A two-helix minibinder against phosphoglycerate mutase

The starting design was a 63-residue minibinder that laid two helices across a mostly helical patch of the 2,3-diphosphoglycerate-dependent phosphoglycerate mutase from Bradyrhizobium. Nothing was tested at the bench: all structures and binding outcomes were computed.

Target sequence: MNATATPSRAFLFARHGATDWNRDGRFQGRTDNPINDEGIAQAFAIARRLRRMHVDQIVTSPLLRAVKTAEIIAAASATPVAADDDLIAFNYGNLEGQGVTETMRAHGLKTVQDLVSILPPESEPWASVCERVLRCVCRRVADCPQGTVLFVSHDLMMQALSTKLCGRWFTNRYGTPYRFAPTDAGWVVDEIY

Starting binder: MIERLRRIIRRLDRLSYRVATVFYRRAEDRGDEEGKEEVVRAFREVMDVIDDLEDILDELERR

Co-folded model of the target and the binder:
């Protein structure tokens, strides 16, 4: 993978709708929880905000919460959907299901960066997460020439994109689609209203 | 008058999400794929009406 490659065009990104574990502050990762009622409403809110945009392809994480979010958005606009394993969530292994705050306290951890010390061996290095997400976006945008691609995935996948393209962490919200776009000065990310 | 109408449209928009959510969940819980499609179609029709209303208001503002 070419770590310096960037997508050839602007693309859209949305976080999956909320699950009960999101509401409860639990590590979720690869555990395949469904979206809850709030998550369904958030998927419809994304579809609403995108209604006047032409989206040619939706590419989703294979996890159920992302797939269901993508399906709701797709049904509103009859847009084709494909799953891509490179968009899958971070793997928290045996931490999945545990409360984030409670786990950090129990291990004497003060910051999110401290979590590295307790991550299971199946967790990816951050660089590998960034590589696979960027690879997916670059490939899928190139495969949809002159078209607009919406990616539906997870918080850390968006952070990988914002860090690698825009040079910063970006706090994202449920129910909100975002547009990543190149400019002469670099990449920007903005909410779609 | 236009401002009041825009506020009404925003309230209708928010209500449509809540209604769609309730019926989508019920159809999902029953395994009713046709019901899910009907909910999404109805939601799309409401959004089309909202778009038409917004277009009319935009035209009125230009007068």
């Amino acid at each position: 993978m070419n770590a310096t490659a960037t997508p050839s065009r602007a693309f859209l990104f949305a976080r999956h709708g909320a699950t009960d574990w999101n509401r409860d502050g639990r590590f979720q990762g690869r555990t395949d929880n469904p979206i809850n009622d709030e998550g369904i409403a958030q998927a419809f809110a994304i579809a609403r905000r995108l209604r006047r945009m032409h989206v040619d392809q939706i590419v989703t994480s294979p996890l159920l919460r992302a797939v269901k979010t993508a399906e709701i958005i797709a049904a509103a606009s009859a847009t084709p959907v494909a799953a891509d394993d490179d968009l899958i969530a971070f793997n928290y292994g045996n931490l999945e299901g545990q409360g984030v705050t409670e786990t950090m306290r129990a291990h004497g951890l003060k910051t999110v960066q401290d979590l590295v010390s307790i991550l299971p061996p199946e967790s990816e290095p951050w660089a590998s997460v960034c590589e696979r997400v960027l690879r997916c976006v670059c490939r899928r945008v190139a495969d949809c020439p002159q078209g607009t691609v919406l990616f539906v995935s997870h918080d850390l996948m968006m952070q990988a994109l914002s860090t690698k393209l825009c040079g910063r962490w970006f706090t994202n919200r449920y129910g909100t689609p975002y547009r990543f776009a190149p400019t002469d000065a670099g990449w920007v990310v903005d909410e779609i209203y | 008058m236009i401002e009041r109408l825009r506020r009404i449209i925003r309230r209708l928009d928010r209500l449509s999400y809540r209604v769609a959510t309730v019926f989508y969940r019920r159809a999902e819980d029953r395994g009713d794929e046709e019901g899910k499609e009907e909910v999404v179609r109805a939601f799309r029709e409401v959004m089309d009406v909202i778009d038409d209303l917004e277009d009319i208001l935009d035209e009125l503002e230009r007068r």

The binder's Y17, A20 and Y24 on helix 1, and V40 and F43 on helix 2, surrounded the target's F44. At one end, binder R25 and E28 formed salt bridges with target D37 and K68. At the other, binder D13, D51, E54 and D55 faced target R48, R51 and R52. Each variant was built on the parent, meaning the best design up to that point, and swaps always name binder residues.

1. Taken together, Y24->N/I50->P appeared to disfavor predicted binding strongly, and no reliable pose emerged. Binder Y24 had rested on target I40, F44 and I72, while I50 only grazed target R48. Either the loss of the ring or a helix-breaking proline could have been responsible. The parent stayed.

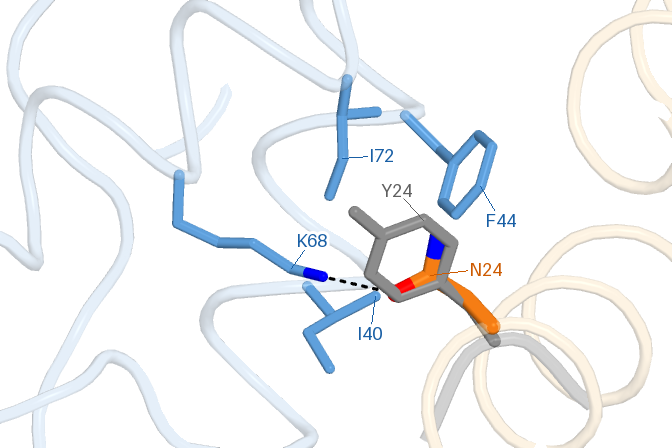
Y24->N beside target I40, F44, K68 and I72, with the old side chain gray, the new one orange and the target's residues blue. Each close-up shows one of several predicted models, with close polar atoms joined by dashes; only those that persist from model to model count as bonds in the text.

2. The E54->A variant was modelled to perform on par with the parent, which was kept. The binder's glutamate had paired with target R48 and R51, whereas alanine made no lasting contact. Neighboring acids on the binder probably made those salt bridges dispensable.

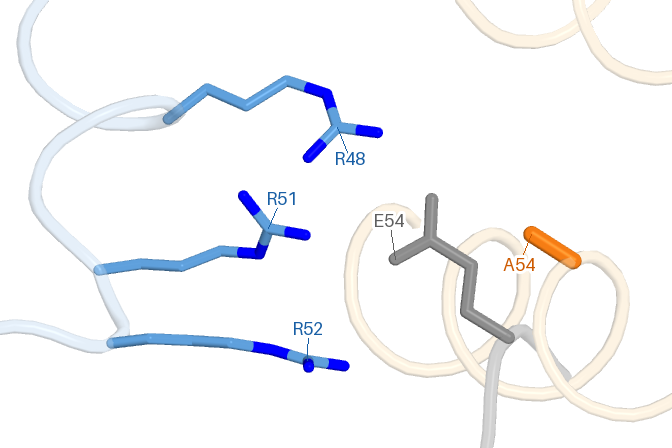
E54->A with target R48, R51 and R52.

3. I50->Q pushed predicted binding essentially nowhere and was not adopted. Glutamine turned a glancing touch on target R48 into packing and a hydrogen bond, but binder D13 stopped packing on that arginine. The changes may have cancelled.

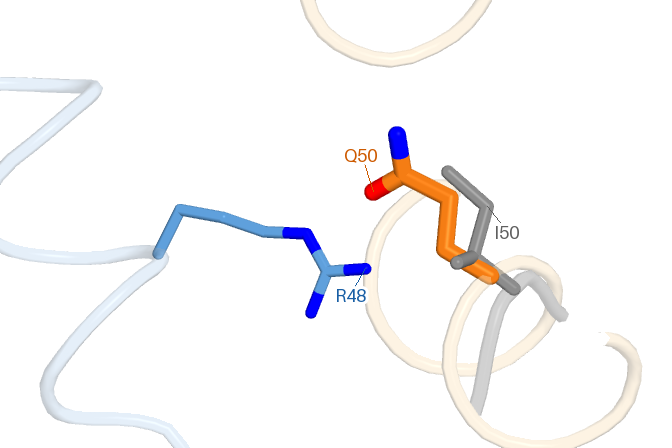
I50->Q with target R48.

4. D13->F was expected to weaken binding and was dropped. Phenylalanine still lay against target R48 but could not replace the aspartate's salt bridge, and binder Y17 lost its contact with R48 too. A complementary charge seemed to suit this spot better than a ring.

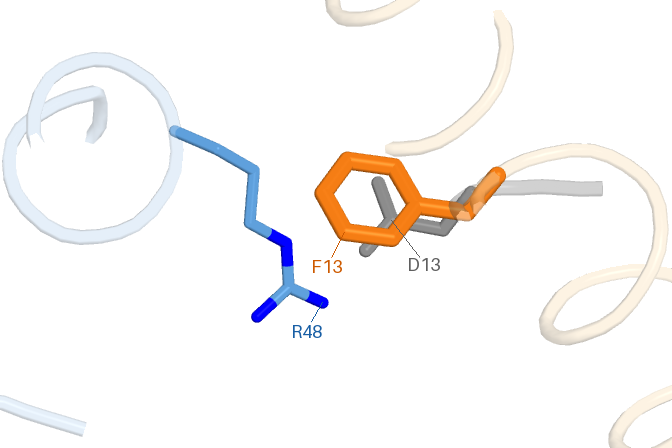
D13->F with target R48.

5. On its own, Y24->W appeared to favor binding in the model, and this variant became the parent. Tryptophan kept the contacts with target I40, F44 and I72 and reached E71 and A75 as well. Binder K36 gained a salt bridge to target E71. The broader ring probably covered the patch more fully, outweighing some lost packing on target R48 and R52 and the approach of binder E28 and E33 to the like-charged E71.

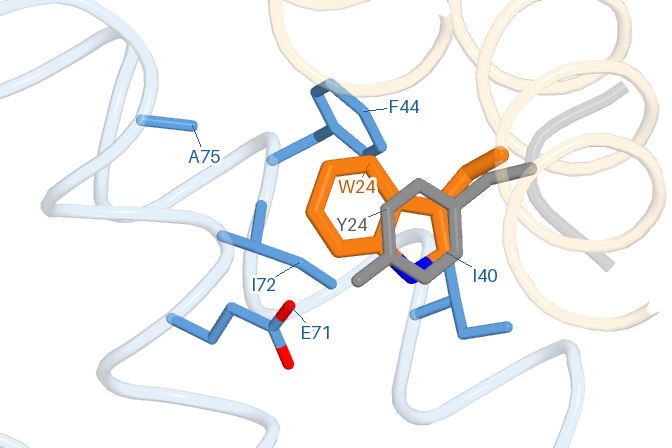
Y24->W with target I40, F44, E71, I72 and A75.

6. The R25->Y variant fared far worse than the parent in the predictions and was discarded. Tyrosine hydrogen-bonded to target D37 and touched D37 and I40, but the arginine's salt bridge was gone, as was binder T21's packing on D37. A neutral hydrogen bond was apparently a poor substitute for a charge pair.

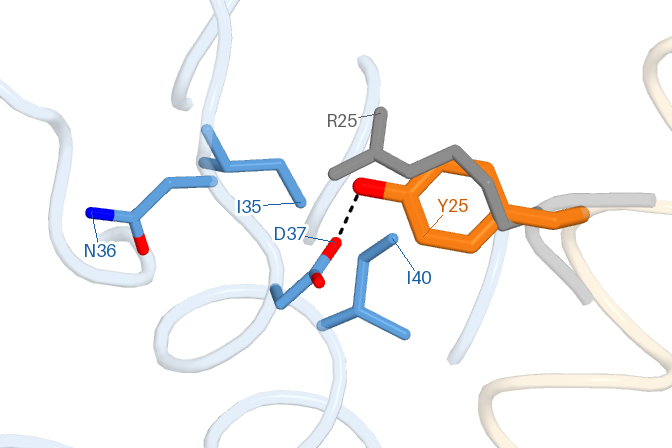
R25->Y with target I35, N36, D37 and I40.

7. V40->L pushed computed binding downward, so valine stayed. Leucine met the same target residues, F44, A75 and A76, but binder W24 lost target A75 and binder V39 lost target F44. Its shape may have unsettled its neighbors, although new hydrogen bonds to the target backbone left the explanation uncertain.

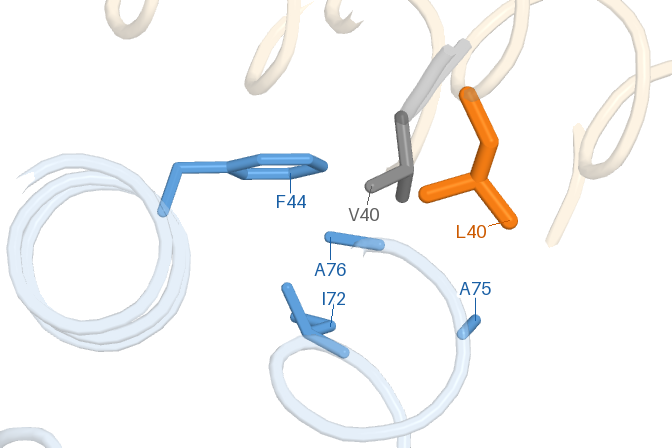
V40->L with target F44, I72, A75 and A76.

8. R25->T/E33->Q/D51->A was expected to weaken binding greatly and was set aside. Binder T25 scarcely reached target D37, and A51 traded salt bridges with target R48 and R51 for a backbone hydrogen bond to R52. Binder Q33 removed a like-charge pairing with target E71. The lost salt bridges were plausible causes, but the swaps could not be separated.

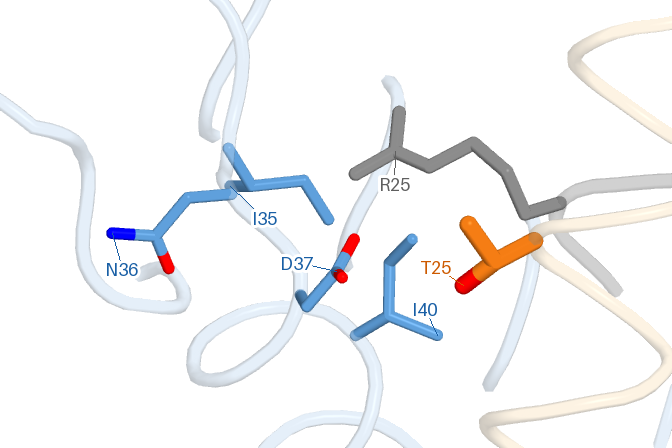
R25->T with target I35, N36, D37 and I40.

9. By itself, W24->F appeared to disfavor predicted binding, and tryptophan was retained. Phenylalanine held target I40, F44 and I72 but fell short of E71 and A75, while binder V39 slipped off target F44. This suggested that ring size mattered here.

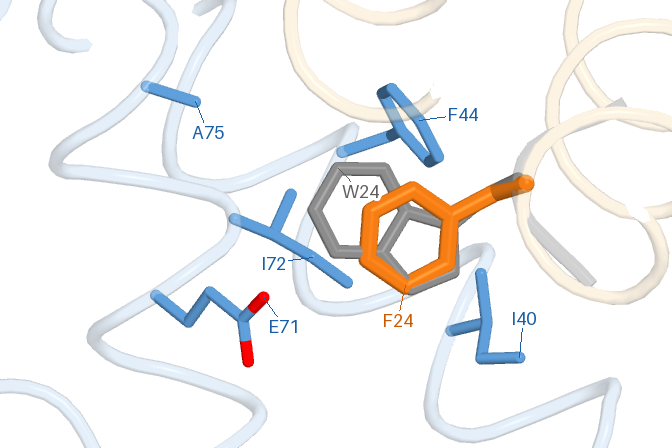
W24->F with target I40, F44, E71, I72 and A75.

10. The R25->Y/K36->Y/V39->L variant was predicted to perform far worse than the parent and was abandoned. With no dependable pose, its new contacts could not be read. In the parent, binder R25 and K36 had paired with target D37 and E71, and V39 had touched target F44. R25->Y alone had already been very costly, so little could be concluded about the other swaps.

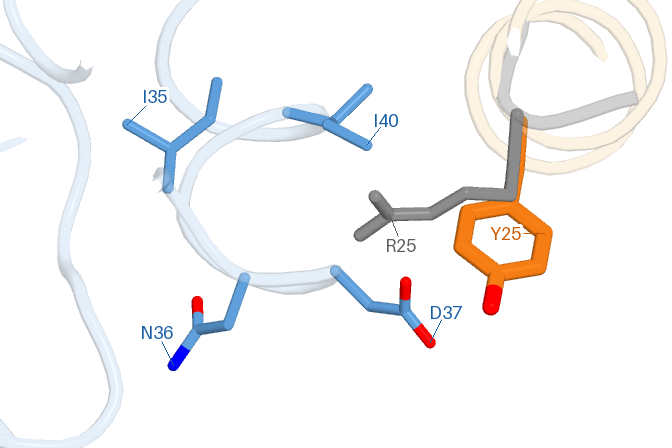
R25->Y with target I35, N36, D37 and I40.

11. T21->R pushed modelled binding downward and was not kept. Arginine preserved the packing on target D37 and I40 and added a salt bridge to D37, so the contacts did not explain the decline. Possibly a long cation fitted poorly beside binder R25, which already served that aspartate.

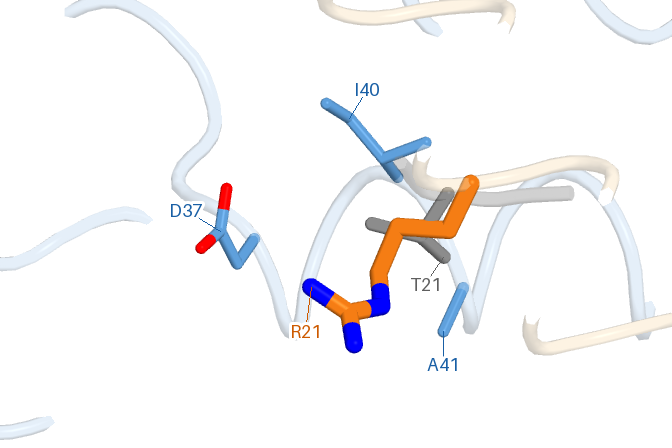
T21->R with target D37, I40 and A41.

12. W24->F/D51->E was expected to weaken binding sharply, and the parent stood. Binder F24 again missed target E71 and A75, while E51 paired with target R51 and R52 instead of R48 and R51. The drop exceeded that for W24->F alone, suggesting that the acid's length mattered as well as its charge.

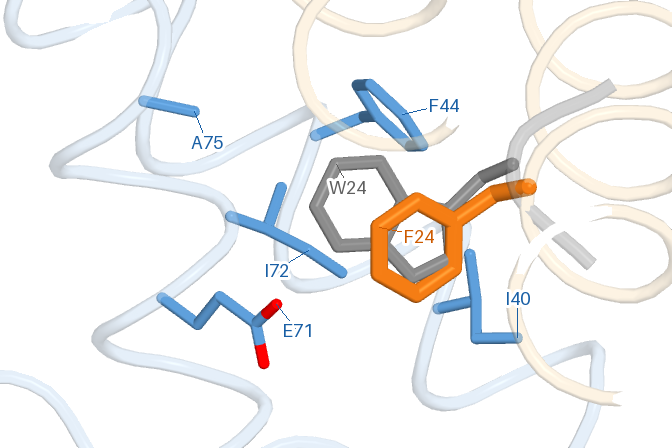
W24->F with target I40, F44, E71, I72 and A75.

13. Taken alone, F43->G appeared to disfavor computed binding heavily and was rejected. The binder's ring had lain against target F44 and R48, whereas glycine held no contact, and binder V40 also came off F44. The swap probably left a central cavity and may have loosened helix 2.

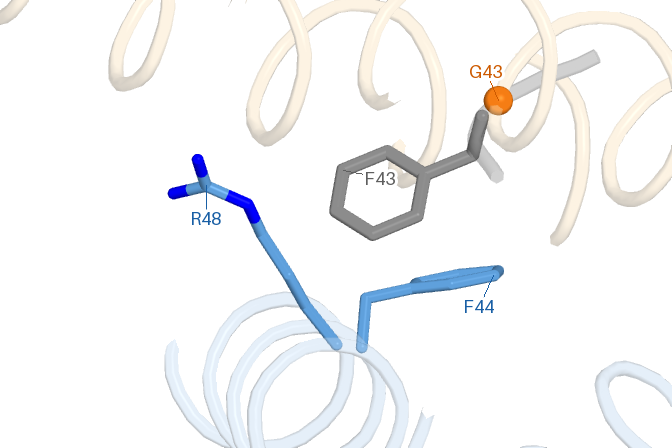
F43->G with target F44 and R48.

14. The R25->I/F43->W/R44->Q variant performed worse than the parent in the model and went no further. Binder I25 touched target D37 and I40 without a salt bridge. Binder W43 extended to target A47 and R51, and Q44 added a hydrogen bond to target R51. The decline was milder than in other variants lacking R25, so these gains may have compensated in part.

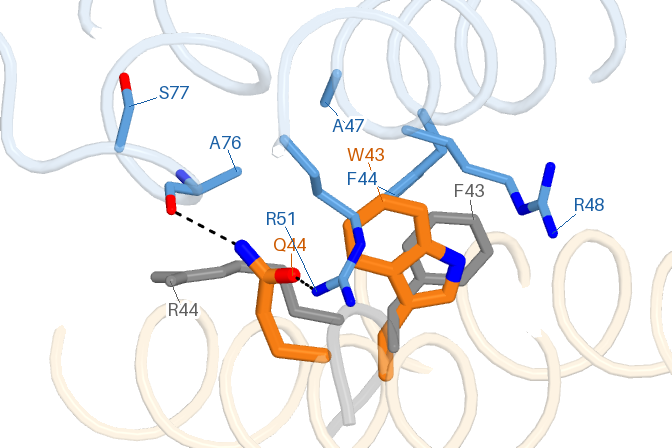
F43->W/R44->Q with target F44, A47, R48, R51, A76 and S77.

15. W24->Y/D51->F pushed predicted binding far downward, leaving the parent in place. Binder Y24 gave up target E71 and A75, and binder K36 lost its salt bridge to E71. Binder F51 leaned on target R52 but could not pair with the arginines. Both swaps plausibly contributed.

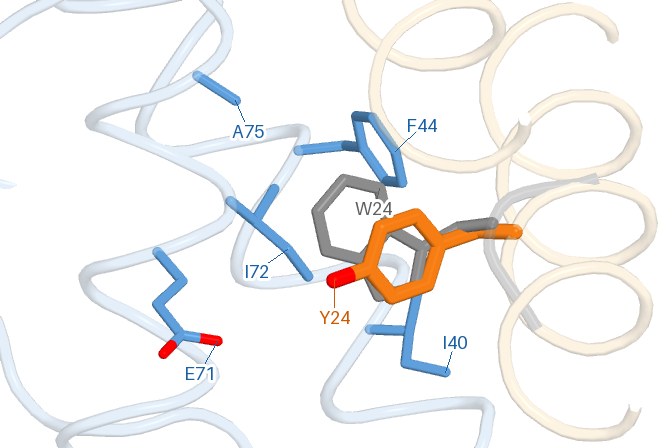
W24->Y with target I40, F44, E71, I72 and A75.

16. A20->S/V40->I/R44->K was expected to improve binding, and all three swaps passed into the new parent. Binder S20 stayed on target F44, and I40 kept target F44, A75 and A76. Binder K44 only brushed target A76, losing the arginine's backbone hydrogen bond. Elsewhere, binder T21 gained a hydrogen bond to the target's A41 backbone, and binder Y17 and M47 gained packing on target R48 and R51 respectively. Binder W24 lost target A75, as it had with V40->L, so that contact was evidently not decisive. No single swap could be credited.

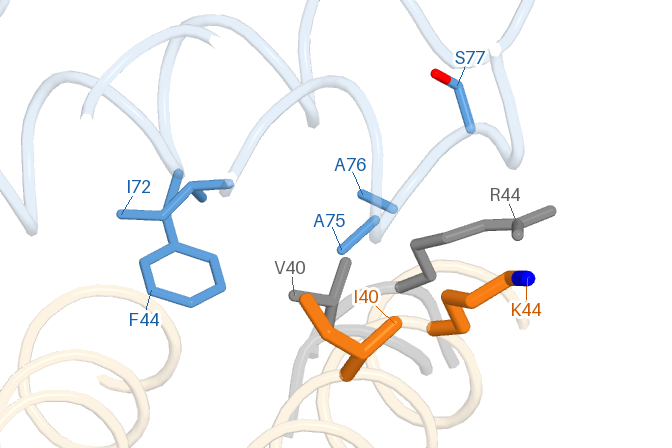
V40->I/R44->K with target F44, I72, A75, A76 and S77.

17. Together, Y17->L/M47->A appeared to favor predicted binding, and both were carried forward. Binder L17 kept target F44 and A45 but released R48, while A47 kept target R48 and released R51. Binder S16 now hydrogen-bonded to target R48, although binder D51 and E54 lost their salt bridges to it. The smaller side chains may have let the helices settle more comfortably, but neither swap was tested alone.

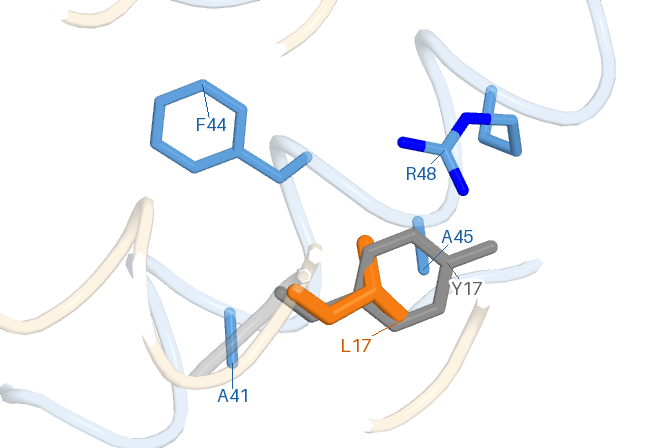
Y17->L with target A41, F44, A45 and R48.

The best design overall carried Y17->L/A20->S/Y24->W/V40->I/R44->K/M47->A. It was predicted to bind far better than the start, with a confidently modelled interface.

Final binder: MIERLRRIIRRLDRLSLRVSTVFWRRAEDRGDEEGKEEVIRAFKEVADVIDDLEDILDELERR

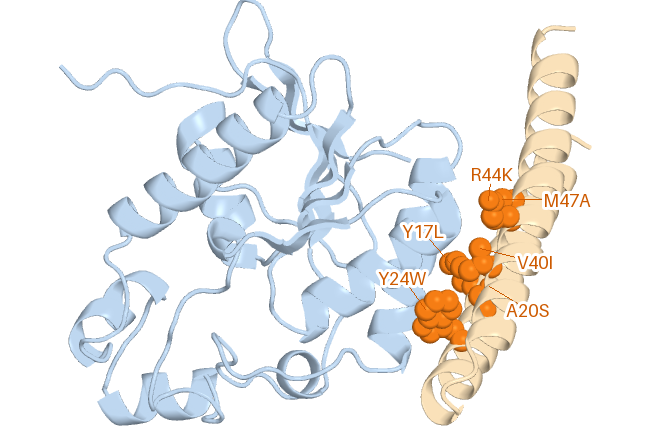
The final complex, with the target pale blue, the binder pale orange and the side chains that differ from the start as orange spheres.

The predictions favored a largely nonpolar core around target F44, flanked by matched charges. In the core, they preferred tryptophan at binder position 24, spanning target I40, F44 and I72, and a ring at binder position 43. Valine or isoleucine suited binder position 40 better than leucine. Leucine at binder position 17 and small residues at 20 and 47 worked, though only as parts of combinations.

On the flanks, the predictions favored binder R25 opposite target D37, compact threonine at binder position 21, and aspartates at binder positions 13 and 51 facing the target's arginines, with the evidence for 51 coming from combined swaps. Binder positions 50 and 54 tolerated glutamine and alanine respectively. The changes to avoid, by these predictions, were shrinking the core rings, giving up the charge pairs at binder positions 13, 25 and 51, and adding another arginine beside target D37.